# Mutating a minibinder against a tRNA-specific adenosine deaminase

The target, a tRNA-specific adenosine deaminase from Actinomycetota: MTQRAQLSPTLMLIFRSSSLLPHVSAPILVVVRDGEVIAAAHNERELRNDPTAHAEIIALRAAAKHLGSWRLTDCTMYVTLEPCTMCAGAIINARVGTVVFGAADLKAGALGSLYNFAADPRLNHAPLIRHSVLAHESTTLLQEFFGTQRGRKL

The starting binder, 74 residues long: DERFILFLLVMMEMRDDLREKGSPYADELEEFIIEMLREIRDDPDMRKVFLRFMKKHPDRFGDYEDLFVDFLFN

Predicted complex (target, then binder):
Amino acid sequence: MTQRAQLSPTLMLIFRSSSLLPHVSAPILVVVRDGEVIAAAHNERELRNDPTAHAEIIALRAAAKHLGSWRLTDCTMYVTLEPCTMCAGAIINARVGTVVFGAADLKAGALGSLYNFAADPRLNHAPLIRHSVLAHESTTLLQEFFGTQRGRKL
Amino acid sequence: DERFILFLLVMMEMRDDLREKGSPYADELEEFIIEMLREIRDDPDMRKVFLRFMKKHPDRFGDYEDLFVDFLFN
Repeated sequence: MTQRAQLSPTLMLIFRSSSLLPHVSAPILVVVRDGEVIAAAHNERELRNDPTAHAEIIALRAAAKHLGSWRLTDCTMYVTLEPCTMCAGAIINARVGTVVFGAADLKAGALGSLYNFAADPRLNHAPLIRHSVLAHESTTLLQEFFGTQRGRKL
Repeated sequence: DERFILFLLVMMEMRDDLREKGSPYADELEEFIIEMLREIRDDPDMRKVFLRFMKKHPDRFGDYEDLFVDFLFN
């Protein structure tokens, strides 16, 4: 049987963290390749006393270890907040294919706000950037959810 | 706070991507997202946070804004 058909231990960890710690350590970043979750992380600066222990850096390292390669070319990174300059540079160095972020960071964001490393043709790589737009991107789920709400229970 | 809602929105987009790829994780993620929406509805403080977020970011909800208001205050 292929590993692709089985539940990822990483996805199970995301569910436990969200369920047990709703306001403390919600996962803010997931890396996916070929429909498989290969890394998840949250910010660990305080936990590690490490100013570079952003969720992006932790997850890039974990994804590379999982794949046995520094190249994350076919990976998509899903992150709550727009990556800063450090993390955007790391994303480019890792050749990440796509970055999806939930909110712009006007003061520190480097993938469209303060800077846009993804649009600089002098760099060796340009990830595809997507912003979350809930209603237009999740139409099927919301149609099911609200289409049955008139019956009261989902 | 609002970061939980941003996480929810990102997970919805991830679910769509996983479904497009035929990933078995799409169904599990969908169930989790629906459970999160029910928890928000059942918690008055979370309902207020969600409503405040919708007012700050009307472009994210499009035609679903009224449906969310009805859902939260049904």

At the start, the binder's helix 1 lay across the target's strand residues Val30, Tyr78, Val100 and Arg130, and the nearby Leu134. Helices 2 and 4 covered a hydrophobic helical patch on the target formed by Leu141, Leu142, Phe145 and Phe146. Helix 2 also reached the target's N-terminal region, including Phe15, and a binder loop met the target's Gly102 and Ala135.

All structures and binding effects here were predicted by computer, not measured. Each step mutated the running best, initially the starting binder.

## Step 1: L18A + F71Y + N74Q

L18A + F71Y + N74Q was predicted to disfavor binding to the target. The binder's Leu18, in helix 1, had rested on the target's Gly35, and the shorter alanine lost that contact. In helix 4, Tyr71 kept the target's Phe145 and exchanged Gln149 for Phe146, while the terminal residue 74 made no lasting contact in either form. Lost packing at position 18 is a plausible cause, but it was not tested alone.

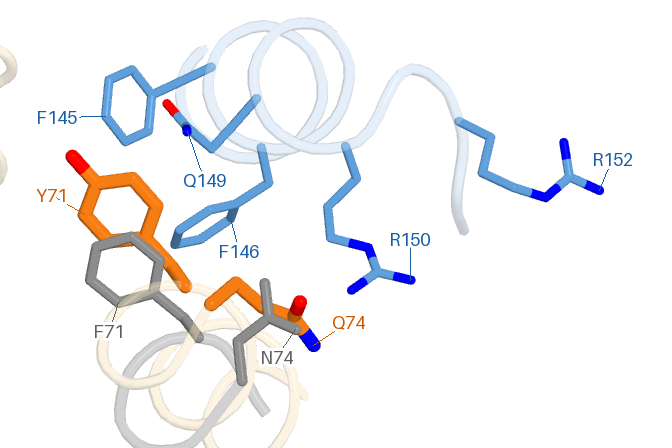
F71Y + N74Q near the target's Phe145, Phe146 and Gln149, with old side chains gray, new ones orange and target residues blue. These views use one predicted model apiece and draw its polar contacts as dashes; some don't hold up in repeat predictions, and the text doesn't count them.

## Step 2: F7W + D17W + Y64G

Predicted affinity after F7W + D17W + Y64G was greatly reduced. The variant could not be placed reliably, so its contacts are unknown. Previously, the binder's Phe7 had touched the target's Pro27, Asp17 had bonded to the target's Tyr78 and Arg130, and Tyr64 had covered the target's Ala135, Leu142 and Phe146. Added bulk in helix 1, the lost charge or a flexible glycine in helix 4 could each have contributed.

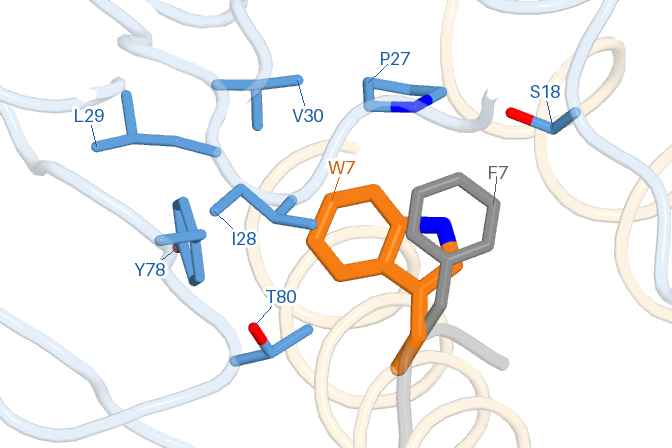
F7W near the target's Pro27, Ile28 and Tyr78.

## Step 3: R60Y

The modelled interaction between the target and the R60Y variant suffered. The binder's loop residue Arg60 had hydrogen-bonded to the target's backbone at Gly102 and, through its own backbone, at Ala135. Tyrosine only packed against the target's Ala103, and the binder shifted. In this setting, the ring apparently did not make up for the lost polar contacts.

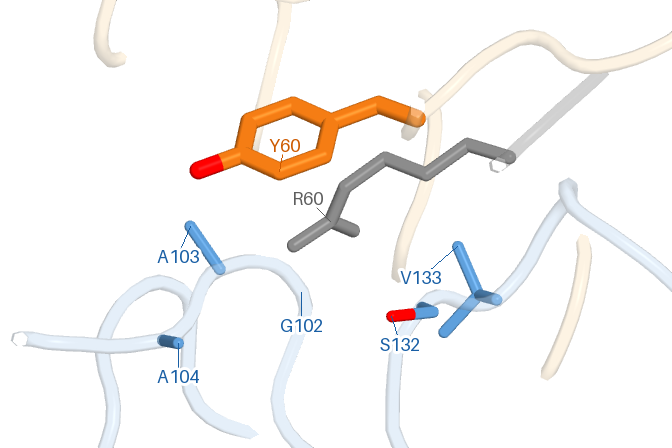
R60Y beside the target's Gly102, Ala103 and Ala104.

## Step 4: F32Q

The F32Q variant's predicted binding was weaker than that of the running best. In the binder's helix 2, Phe32 had packed against the target's Phe15. Glutamine instead hydrogen-bonded to the target's Ser18, and the binder moved, bringing its Asp16 near the target's similarly charged Glu137. A hydrogen bond that water could also supply was probably a poor trade for aromatic packing.

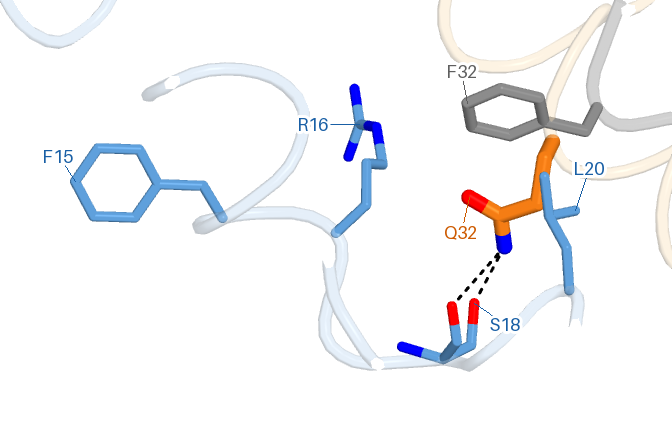
F32Q beside the target's Phe15 and Ser18.

## Step 5: R38E

Upon R38E, the complex was predicted to form about as readily. Neither arginine nor glutamate at this helix 2 position held a lasting contact with the target, which may explain why reversing the charge mattered so little. The backbone bond between the binder's Arg60 and the target's Ala135 disappeared without evident cost.

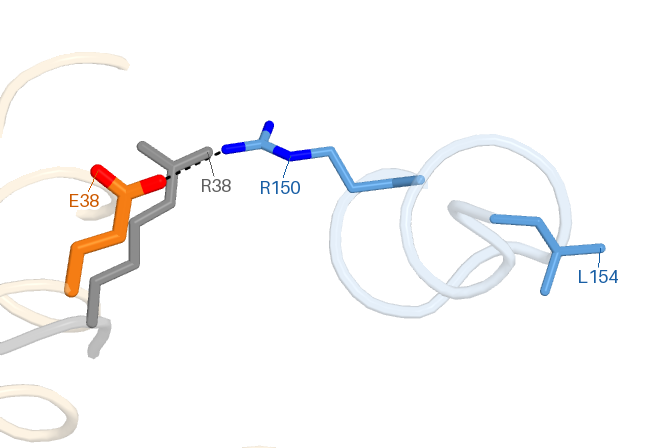
R38E with the target's Arg150 and Leu154.

## Step 6: R41T

R41T likely made the binder neither tighter nor looser, by prediction. The binder's Arg41, in helix 2, had no persistent partner, and threonine only grazed the target's Phe145 and Phe146. The binder shifted, its Glu30 gaining a salt bridge to the target's Arg150 while its Tyr64 left the target's Phe146. The gains and losses may have cancelled.

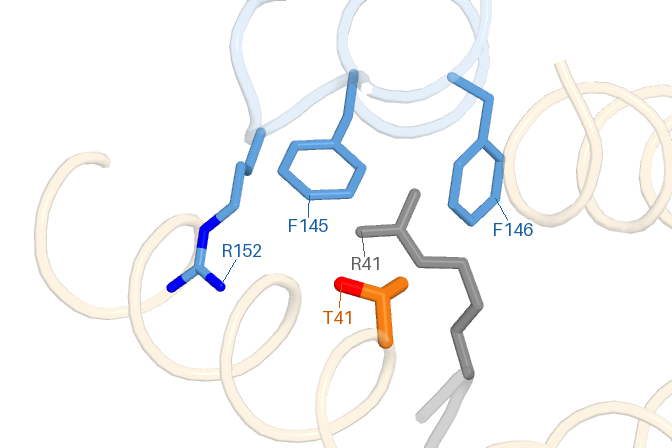
R41T near the target's Phe145 and Phe146.

## Step 7: E28Y + R60M + Y64N

E28Y + R60M + Y64N, within the binder's contact surface, disfavored binding in the model. The binder's Glu28 had packed on the target's Leu7, whereas tyrosine merely brushed Leu11. Met60 touched the target's Ala103 without arginine's hydrogen bonds. Asn64 bonded to the target's Thr139 and Ala135 backbone but gave up tyrosine's packing on Leu142 and Phe146. A less covered hydrophobic patch could explain the result, though no mutation was isolated.

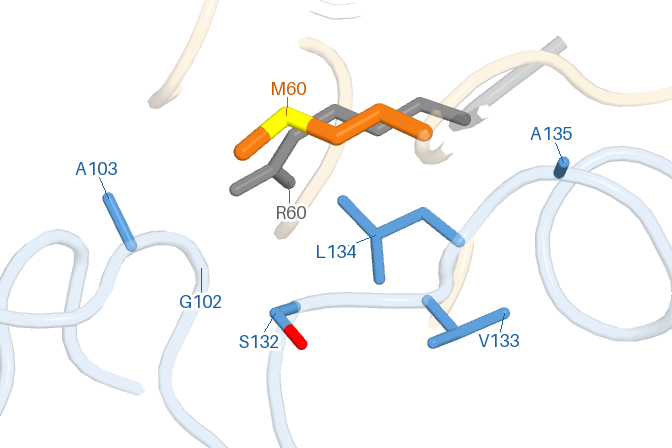
R60M near the target's Gly102, Ala103 and Ala135.

## Step 8: K21R + E28Q + F32L

Computed affinity after K21R + E28Q + F32L was reduced. The binder's residue 21 only skimmed the target's Gly35, before and after. Gln28 packed on the target's Gln6 and bonded to the Leu7 backbone, while Leu32 still met the target's Phe15. The binder's Tyr25 lost the target's Leu11. Leucine may replace an aromatic ring imperfectly, but the contacts offer no clear explanation.

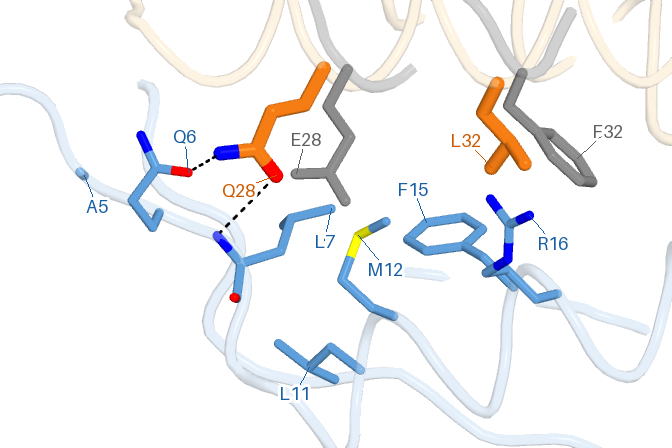
E28Q + F32L near the target's Gln6, Leu7 and Phe15.

## Step 9: D16N

The predicted interaction with the D16N variant was essentially unaffected. The binder's Asp16, in helix 1, had only lightly touched the target's Ser138. Asparagine hydrogen-bonded to that serine and packed against the target's Glu137. An uncharged amide should suit an acidic neighbor, yet these contacts brought no clear benefit.

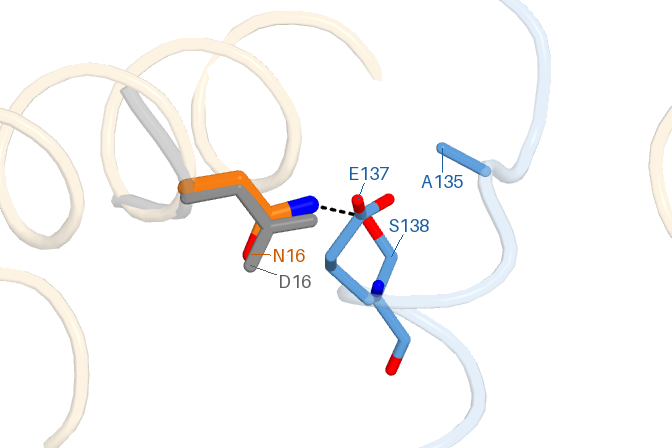
D16N beside the target's Glu137 and Ser138.

## Step 10: Y25V

The Y25V variant's modelled binding was on par with that of the running best. The binder's Tyr25, in helix 2, had packed on the target's Ser8, Leu11 and Glu36, whereas valine just grazed Gln6, Gly35 and Val37. Since the ring could go without penalty, its contacts probably contributed little.

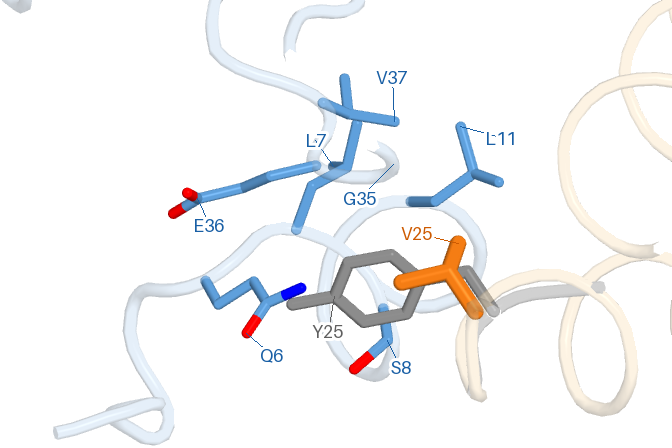
Y25V near the target's Ser8, Leu11, Gly35 and Glu36.

## Step 11: L6P + R60Y + L67D

Upon L6P + R60Y + L67D, the complex was predicted to form much more readily, and this variant became the running best. In helix 1, the binder's Leu6 had touched the target's Ala103, and proline added Thr80 and Gly102. Tyr60 packed on the target's Ala103, His131 and Val133, with hydrogen bonds to His131 and the backbone of Ala104 and Leu134. In helix 4, Asp67 kept leucine's contact with the target's Phe146 and added a salt bridge to Arg150.

R60Y alone had lowered predicted binding, so its companions mattered. Perhaps the compact proline let the tyrosine settle against the same target loop, but the separate contributions remain unknown.

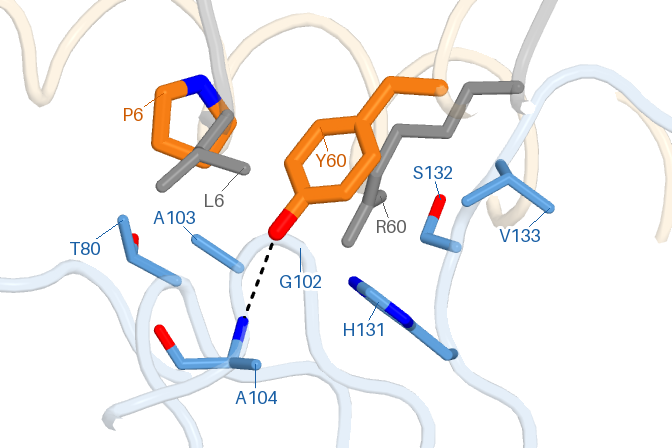
L6P + R60Y near the target's Thr80, Ala103, Ala104 and His131.

## Step 12: D17M

D17M likely made the binder looser than the running best, according to the prediction. The binder's Asp17, in helix 1, had packed against and hydrogen-bonded to the target's Tyr78 while forming a salt bridge with Arg130. Methionine kept only a faint touch on the tyrosine. A carboxylate can satisfy both a hydroxyl and a positive charge, which probably explains the preference.

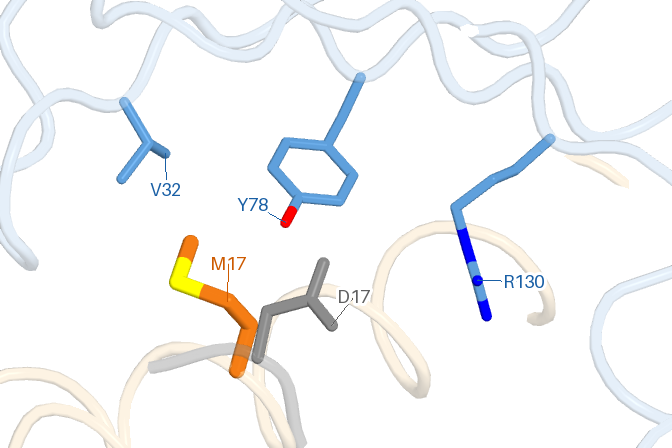
D17M beside the target's Tyr78 and Arg130.

## Step 13: F7D

F7D, within the binder's helix 1, had a neutral influence on predicted binding. Phe7 of the running best packed on the target's Ile28. Aspartate kept that contact and added a hydrogen bond to the target's Thr80, perhaps offsetting the lost hydrophobic surface. The mutation was not carried forward.

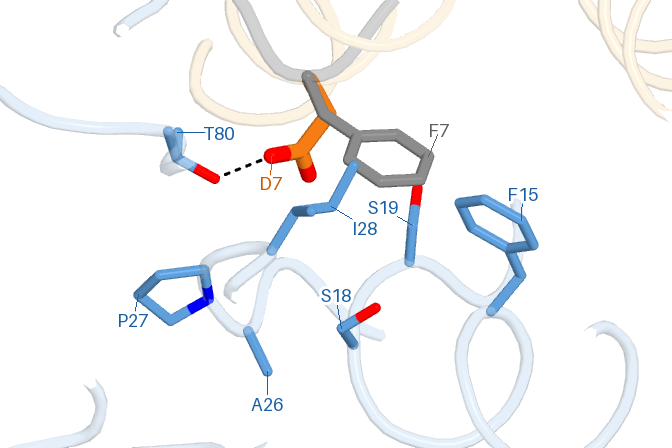
F7D near the target's Ile28 and Thr80.

## Step 14: I33V

Predicted affinity after I33V was about unchanged. Isoleucine and valine at this position in the binder's helix 2 both packed on the target's Leu141. The smaller branched side chain apparently sufficed.

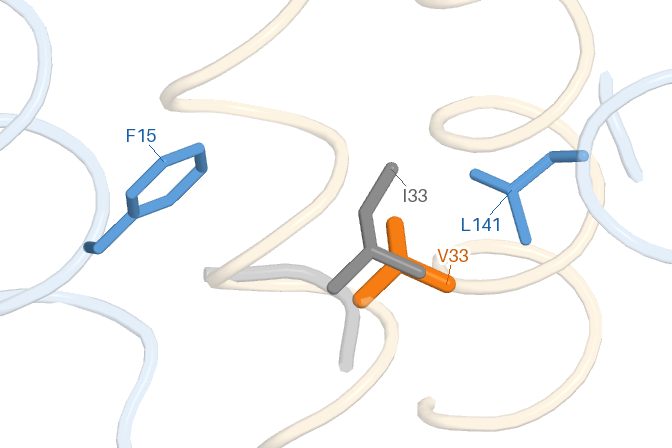
I33V with the target's Phe15 and Leu141.

## Step 15: R41Y

The interaction with the R41Y variant was predicted to suffer. Unlike the binder's unengaged Arg41, tyrosine packed on the target's Phe145, Phe146, Gln149 and Arg150. However, the binder shifted. Its Arg15 lost the target's Leu141 and a salt bridge to Glu144, and its Asp16 lost a bond to the target's Thr140 backbone. Threonine had been tolerated here earlier, so the bulky ring may have gained its contacts at the expense of helix 1.

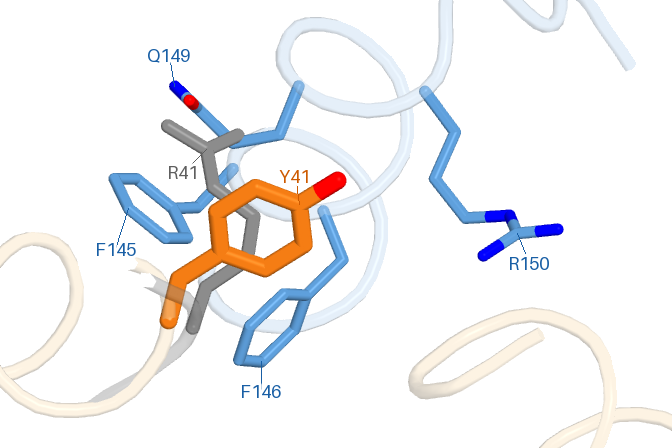
R41Y near the target's Phe145, Phe146, Gln149 and Arg150, with the old binder overlaid on the new pose.

## Step 16: R19L

The R19L variant's computed binding was comparable to that of the running best. The binder's Arg19, in helix 1, had only brushed the target's Glu144, and leucine made no lasting contact. There was presumably little to lose.

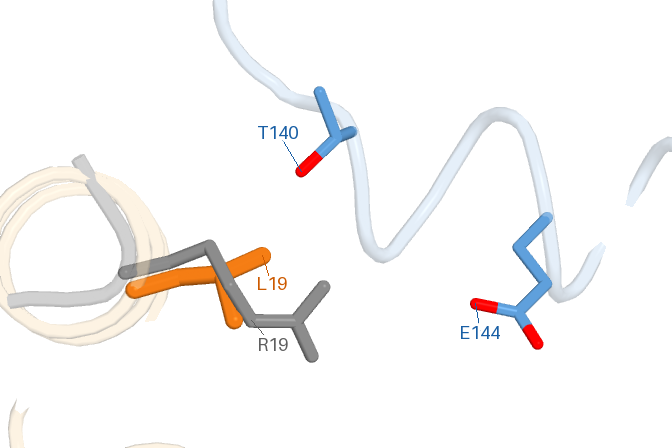
R19L near the target's Thr140 and Glu144.

## Step 17: R3T + F4I + E28Y

Upon R3T + F4I + E28Y, the modelled complex formed far less readily. The binder's Arg3 had skimmed the target's Ser25, Pro27, Thr80 and Leu81, and threonine grazed only Thr80. Ile4 reached the target's Ser19, where phenylalanine had had no partner. Residue 28 traded a light touch on the target's Gln6 for similar ones on Arg4 and Met12.

The binder shifted, and its Arg15 and Asp16 lost the same contacts as in step 15. That may matter more than the local changes, though no single mutation can be blamed.

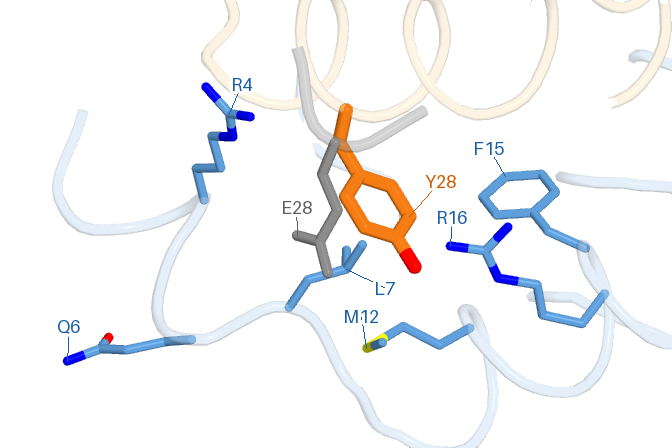
E28Y near the target's Arg4, Gln6 and Met12.

## Step 18: E13P

E13P likely made the binder much tighter, as modelled, and it was carried forward. The binder's Glu13 had packed on the target's Val100, formed a salt bridge with Arg130 and hydrogen-bonded to Ser132. Proline gave these up and packed on the target's Val133. Nearby, the binder's Val10 gained the target's Val79 and Val100, and its Met12 gained Leu134.

Proline usually disrupts a helix, but here its small ring or a slight bend may have let helix 1 sit closer. The contacts alone do not account for so large a gain.

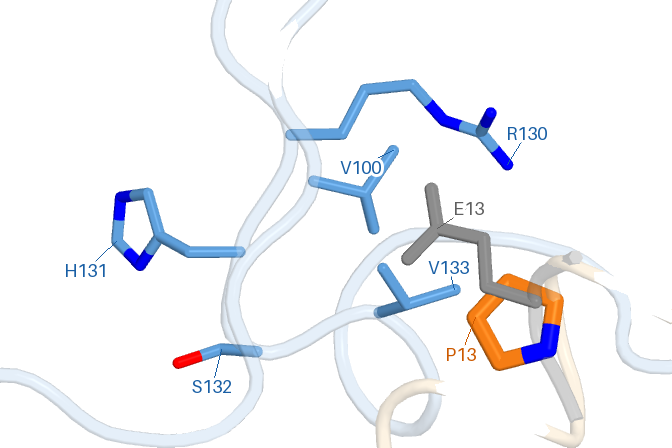
E13P near the target's Val100, Arg130, Ser132 and Val133.

## The final design

The best design carried L6P + E13P + R60Y + L67D and was predicted to bind far better than the starting binder.

Its sequence: DERFIPFLLVMMPMRDDLREKGSPYADELEEFIIEMLREIRDDPDMRKVFLRFMKKHPDYFGDYEDDFVDFLFN

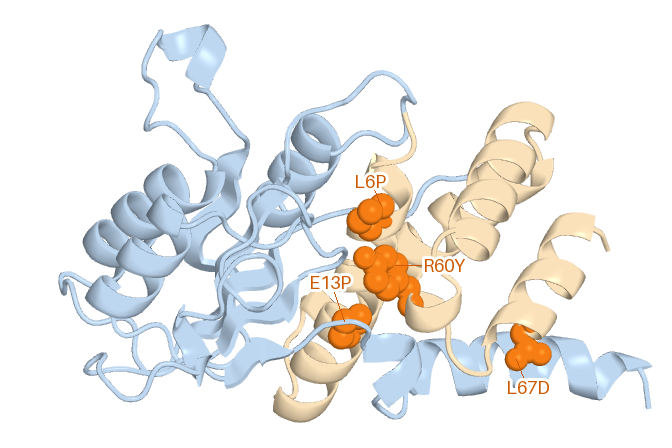
The whole final complex, with the target pale blue, the binder pale orange and side chains that differ from the start as orange spheres.

## What this target wants from a binder

The predictions favor a closely fitted helix 1, with hydrophobic Val10, Met12 and Met14 against the target's strands and Leu134. They favor proline over glutamate at binder position 13, and aspartate at 17 for the target's Tyr78 and Arg130. The binder's Pro6, Tyr60 and Asp67 are supported as a group, not individually.

In the final model, the target's Leu141, Leu142, Phe145 and Phe146 were covered by the binder's aliphatic Ile33, Ile34 and Leu37 and aromatic Tyr64, Phe68 and Phe71, though few of these were tested alone. The target's Phe15 preferred phenylalanine to glutamine at binder position 32. Binder positions 7, 16, 19, 25, 33 and 38 each tolerated the single substitution tried.

The predictions argue against removing the carboxylate at binder position 17, making 32 polar or putting a bulky ring at 41. They also suggest avoiding changes that pull the binder's Arg15 and Asp16 away from the target's Thr140, Leu141 and Glu144, even when those changes add contacts elsewhere.